# Designing a minibinder against a Phytohabitans anti-sigma factor antagonist

The target was an anti-sigma factor antagonist from Phytohabitans, possibly a single domain of it: MTRLTTTVRIGQRYVRLSLAGEIDLSSVDVLLRGQGEALAGAATRRLHGVVVDLDRVTFLDSTGIGVLVGGFREASAAGLTYRLENPHGAVARVLDVSGVLPTLAPPRRAA

The starting design was an 81-residue minibinder: SIEEKIKELEKELIEFIEKLAEKSPKAKEKLEYAKKHGMSPSQTIHLFSKFIQEELGDDAEILREFLDLEHELYSEKDKLQ

Every structure and outcome here was predicted by computation, and none was measured.

1. The first candidate changed Q to F at position 53, in the binder's third helix, and underperformed the starting design in silico. Neither had a reliable placement on the target, so no contact explained the cost of trading a polar amide for an aromatic ring.

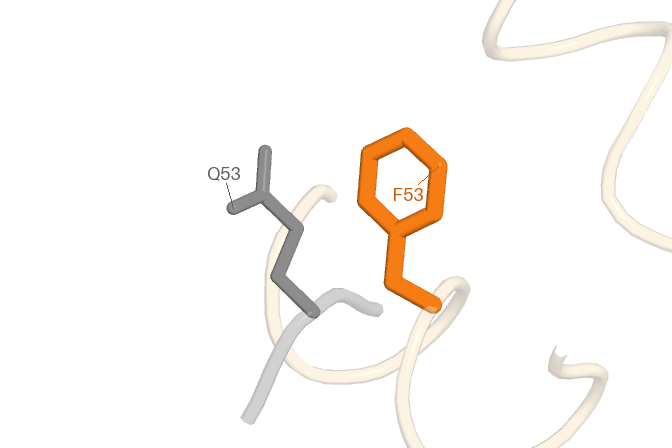
Q to F at position 53, with the old binder laid onto the new pose and no target residue near enough to draw; close-ups show old side chains gray, new ones orange and target residues blue. Dashes in these pictures mark polar contacts in a single prediction; only those that persist from model to model count as bonds in the text.

2. With Y to H at position 74, in the fourth helix, the modelled interaction got weaker. Histidine offers a smaller, more polar ring, but the binding mode remained too uncertain to say whether that was the reason.

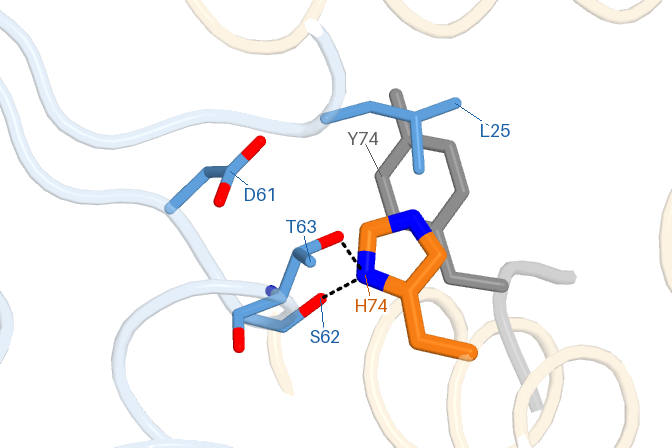
Y to H at position 74, with target L25, D61, S62 and T63.

3. Changing A to E at position 60, near the start of the fourth helix, left predicted binding about the same. The added carboxylate had no identifiable partner in a complex that was still unsettled, and the starting sequence was kept.

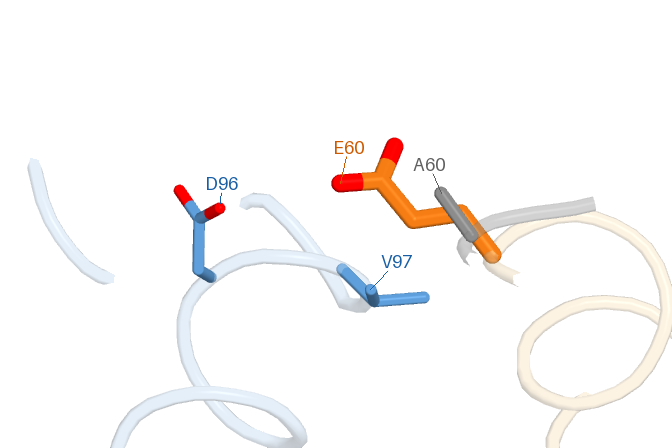
A to E at position 60, with target D96 and V97.

4. The candidate with L to P at position 63 was expected to be a weaker binder. Again there was no trustworthy pose. Proline lacks the amide hydrogen needed for helical hydrogen bonding, so it may have disturbed the fourth helix.

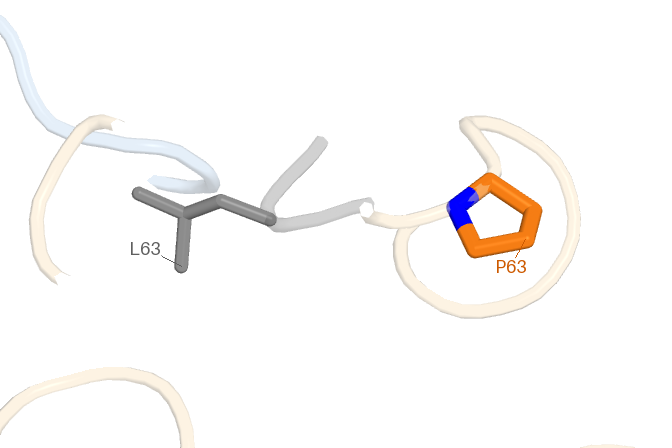
L to P at position 63, with the old binder laid onto the new pose and no target residue within drawing range.

5. Three substitutions came together: S to E at position 42, R to K at position 64 and E to G at position 70. The modelled interaction got stronger, and this became the best design so far. A defined pose appeared, with binder E42 in the third helix against target L25, binder K64 on target V97, and binder G70 grazing target S62. Removing the glutamate at position 70 may have let the fourth helix approach more closely, though no substitution was tested alone.

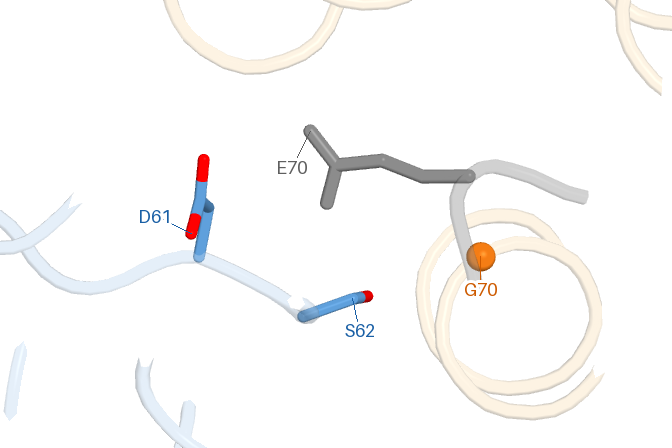
E to G at position 70, with target D61 and S62.

6. The next candidate combined H to F at position 46, K to Y at position 50 and Y to N at position 74, and it underperformed badly in silico. Binder H46 had rested on target D24, K50 had formed a salt bridge with target E22 while lying against F59, and Y74 had covered target T63 and G66. Now the pose could no longer be assigned with confidence. Putting uncharged aromatics beside an acidic loop and shrinking the tyrosine were both plausible causes.

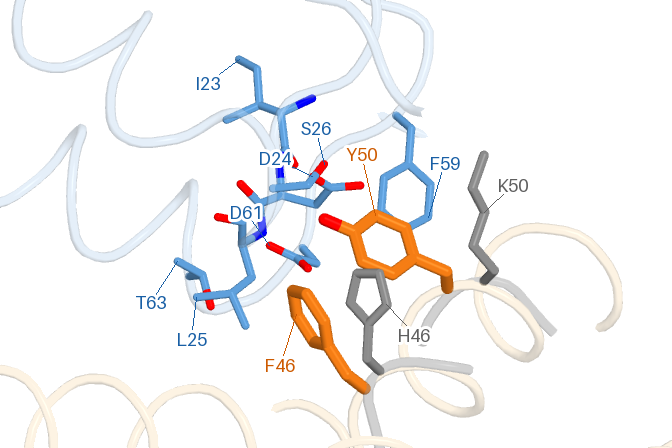
K to Y at position 50 and H to F at position 46, laid onto the earlier design's pose, with target residues including D24, L25, F59 and D61.

7. After H to I at position 71, the design was expected to be a much stronger binder, and the substitution was carried forward. The histidine had only brushed target S62, I65 and G66, whereas isoleucine packed against S62 and I65. A compact, branched hydrocarbon apparently suited this face of the target helix better than a polar ring. Elsewhere, binder H46 picked up target L25, L67 exchanged a backbone hydrogen bond with target S62 for packing, and D58 swapped its salt bridge with target R93 for a backbone hydrogen bond.

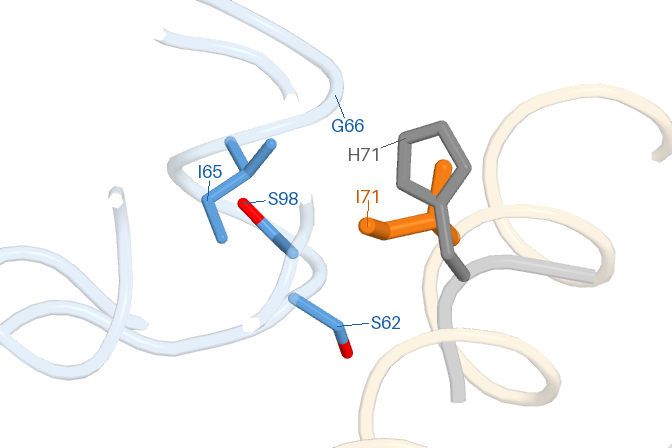
H to I at position 71, with target S62, I65, G66 and S98.

8. One helical turn further along, S to F at position 75 outperformed the best design so far in silico and was kept. Serine had made no lasting contact, but phenylalanine lay across target G66, V69 and R73. Glycine leaves a helix surface open, and a flat ring could cover that opening while reaching the neighbouring side chains.

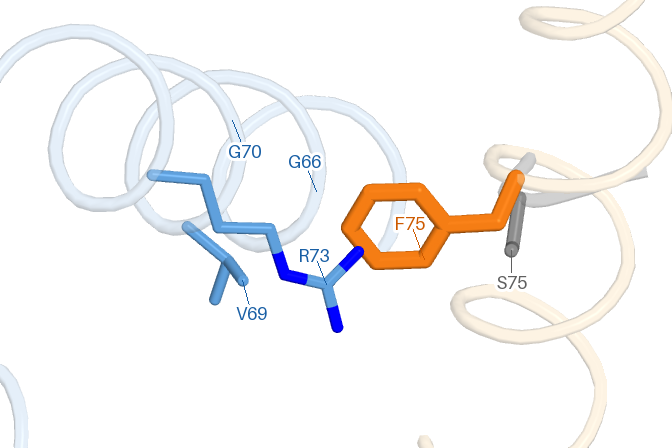
S to F at position 75, with target G66, V69, G70 and R73.

9. This candidate carried E to V at position 42, A to E at position 60 and D to R at position 78. Its modelled interaction was stronger, and all three were retained. Binder A60 had just reached target V97, while E60 packed on it and formed a salt bridge with target R93. V42 touched target L25 more lightly than the glutamate had, and R78 skimmed target L32 where the aspartate had no steady partner. The salt bridge was an attractive explanation but was not isolated, and the same substitution had made little difference in candidate 3, before there was a defined pose.

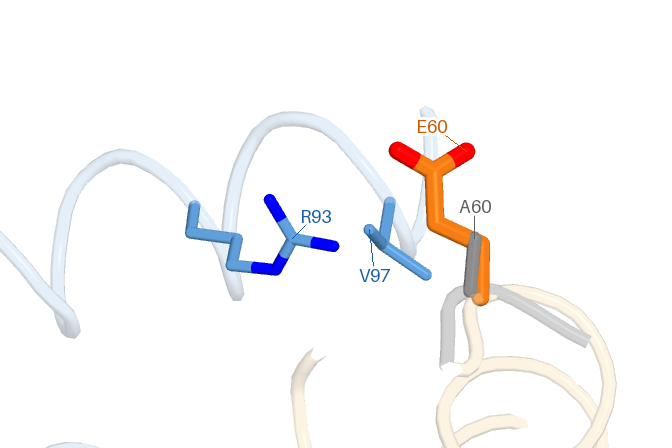
A to E at position 60, with target R93 and V97.

10. Substituting L to Y at position 63 made the modelled interaction far weaker. Leucine had sat on target V97, and tyrosine reached V94 as well, while binder L67 gained contact with V97. However, binder Q53 lost its packing on V94, and D58 lost its backbone hydrogen bond to target R93. The larger ring seemed to gain surface at its neighbours' expense.

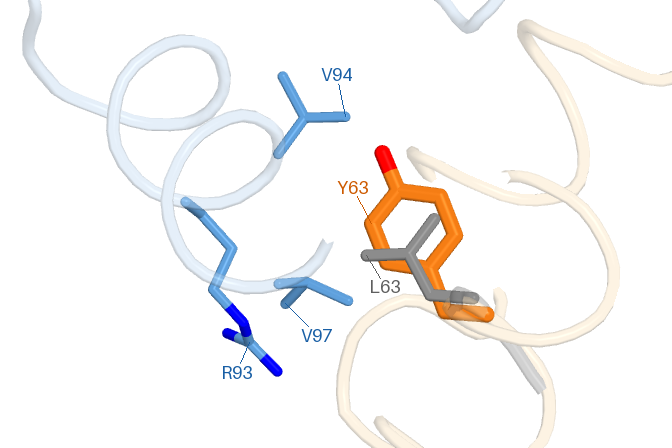
L to Y at position 63, with target R93, V94 and V97.

11. With I to A at position 71, the candidate was expected to be a much weaker binder. Alanine lost target I65 and scarcely reached S62, and binder D58 reverted from a backbone hydrogen bond to a salt bridge with target R93. A methyl group was probably too small for the space isoleucine had filled.

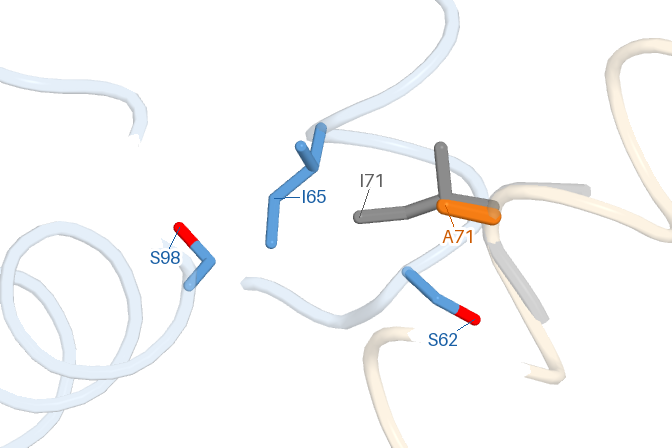
I to A at position 71, with target S62, I65 and S98.

12. Changing F to K at position 75 underperformed in silico. The ring had covered target G66, V69, G70 and R73, and lysine held on to none of them. A flexible cation is a poor match for a largely nonpolar patch bordered by arginine. Binder L63 gained contact with target R93 and D58 again switched to a salt bridge with it, evidently without compensating.

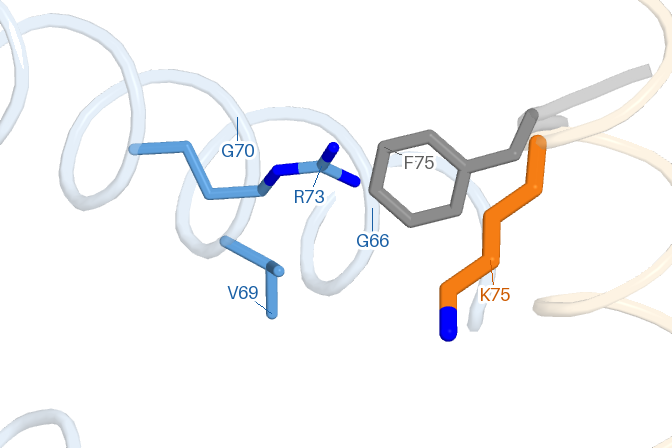
F to K at position 75, with target G66, V69, G70 and R73.

13. Next came K to R at position 64, G to Q at position 70 and Y to K at position 74, which together left the modelled interaction far weaker. The pose became unreliable, where previously binder K64 had met target V97, binder G70 had sat close to target S62, and Y74 had spread over target T63, G66 and V67. Glutamine may have crowded the approach, or lysine may have failed to replace the ring, but the effects could not be separated.

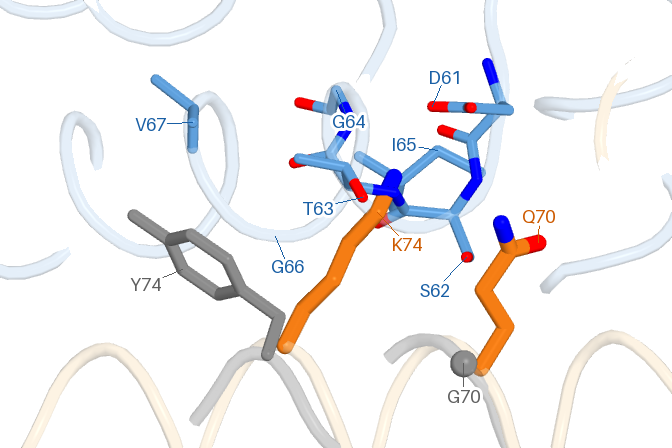
Y to K at position 74 and G to Q at position 70, laid onto the earlier design's pose, with target residues from D61 to V67.

14. The single substitution K to S at position 64 gave what was expected to be a weaker binder. Lysine had packed against target V97, which serine could hardly reach. With no salt bridge involved, the lysine's value probably lay in its hydrocarbon stem.

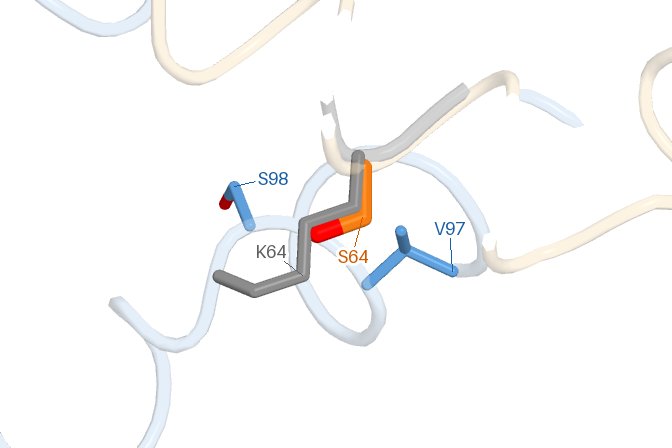
K to S at position 64, with target V97 and S98.

15. A candidate with Y to I at position 74, F to I at position 75 and R to K at position 78 underperformed by a wide margin in silico. Binder I74 kept target T63 and G66 but lost V67, while I75 kept target V69 and R73 but left G66 and G70 uncovered. K78 traded a glancing contact with target L32 for packing on target G70 and a salt bridge with target E74. Binder Q53 also gained target D61, and D58 lost its hydrogen bond to target R93. The likeliest reading was that branched side chains covered this shallow surface less well than rings.

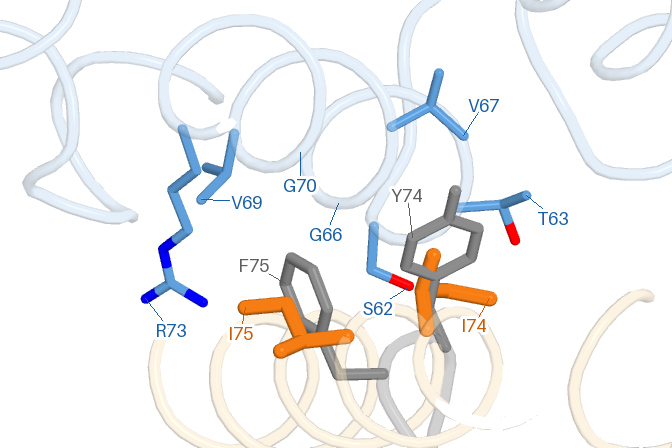
Y to I at position 74 and F to I at position 75, with target residues including T63, G66, V67, V69 and R73.

16. Combining I to V at position 2, H to K at position 37 and F to I at position 75 weakened the modelled interaction. Positions 2 and 37, in the first and second helices, had no steady contact with the target before or after. This time I75 kept none of the phenylalanine's contacts, making it the main suspect, although the other substitutions could have affected the fold.

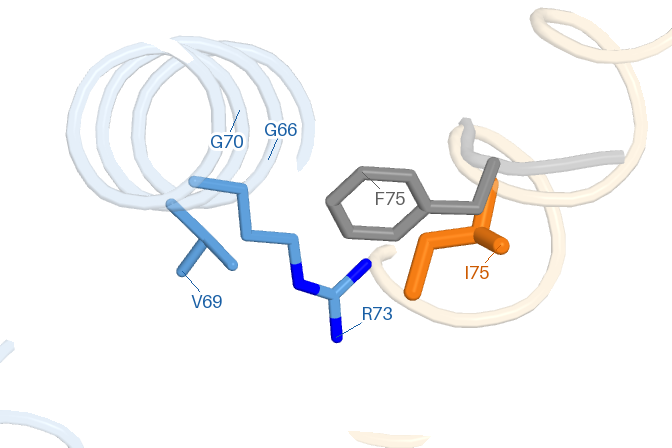
F to I at position 75, with target G66, V69, G70 and R73.

17. With K to R at position 50, I to L at position 71 and F to Y at position 75, the candidate was expected to bind more weakly. Binder R50 kept target E22 and F59 and added a salt bridge to D24, but approached the like charge of target R3. L71 held target I65 without S62, and Y75 only brushed target G66 and V69. Binder G57, D58 and E60 all lost their polar links to target R93, and E60 came near the acidic target D96. New contacts from binder L63 to R93 and L67 to S62 apparently did not offset this, and no single substitution could be blamed.

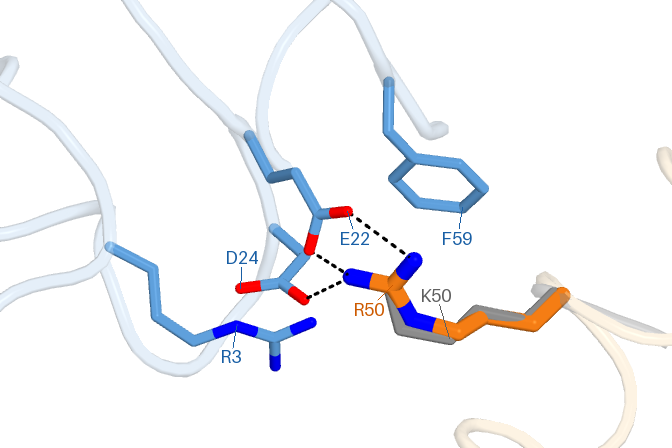
K to R at position 50, with target R3, E22, D24 and F59.

18. Changing V to T at position 42 left the modelled interaction essentially unchanged, and valine stayed. These similarly shaped side chains both just touched target L25, suggesting that so peripheral a contact could tolerate a hydroxyl.

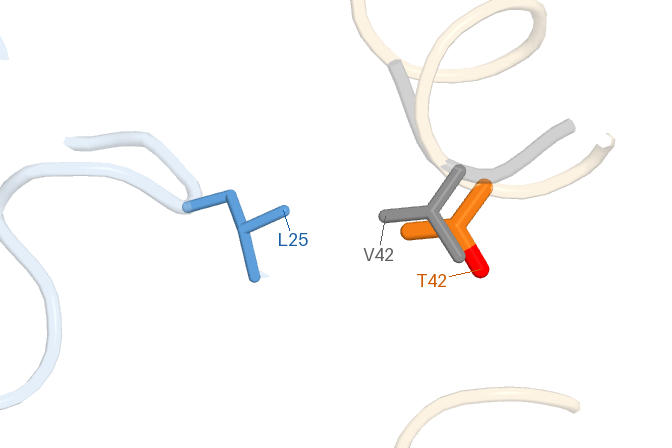
V to T at position 42, with target L25.

19. The substitution I to F at position 71 underperformed severely in silico. The ring kept target I65 and reached G66 and V69, but gave up S62. Binder K50 moved near target R3, and D58 again exchanged its backbone hydrogen bond with target R93 for a salt bridge. Taken with histidine, alanine and leucine, this suggested that the site depended on shape as well as hydrophobicity.

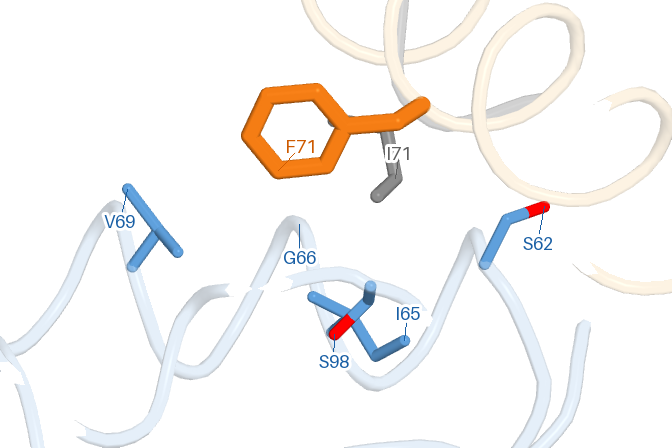
I to F at position 71, with target S62, I65, G66, V69 and S98.

The best design overall was candidate 9, which also carried the substitutions from candidates 5, 7 and 8. It had a confidently modelled interface and was expected to be a far stronger binder than the starting design.

Its sequence was: SIEEKIKELEKELIEFIEKLAEKSPKAKEKLEYAKKHGMSPVQTIHLFSKFIQEELGDDEEILKEFLDLGIELYFEKRKLQ

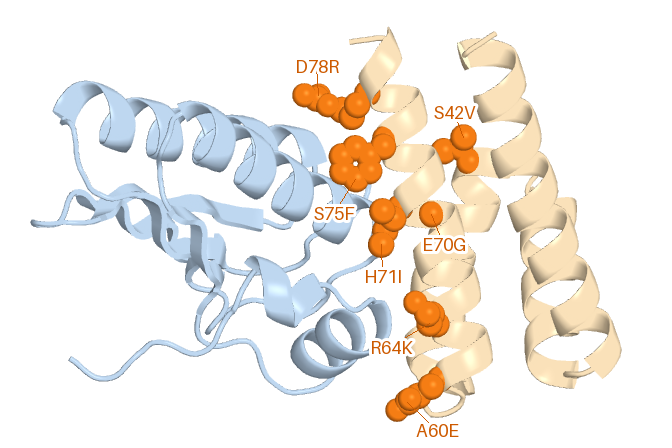
The final complex, with the target pale blue, the binder pale orange and side chains that differ from the start as orange spheres.

The predictions favored a binder whose fourth helix fitted closely against the target's glycine-rich helix, from S62 to R73. The clearest preferences were isoleucine at binder position 71, against target S62 and I65, and phenylalanine at position 75, over target G66, V69, G70 and R73. Tyrosine at position 74 and glycine at position 70 accompanied these, on less direct evidence. Binder L63, L67 and the long stem of K64 supplied nonpolar packing around target V94 and V97.

Polar contacts completed the favored arrangement. Binder H46 and K50 met the acidic target D24 and E22, and Q53 packed on target F59 and V94 while hydrogen-bonding to the L60 backbone. Target R93 was held by backbone hydrogen bonds from binder G57 and D58 and a salt bridge from E60. The predictions disfavored proline or tyrosine at binder position 63, serine at 64, a ring or a very small side chain at 71, and giving up the rings at 74 and 75. Extra contacts did not help when they came with the loss of existing ones.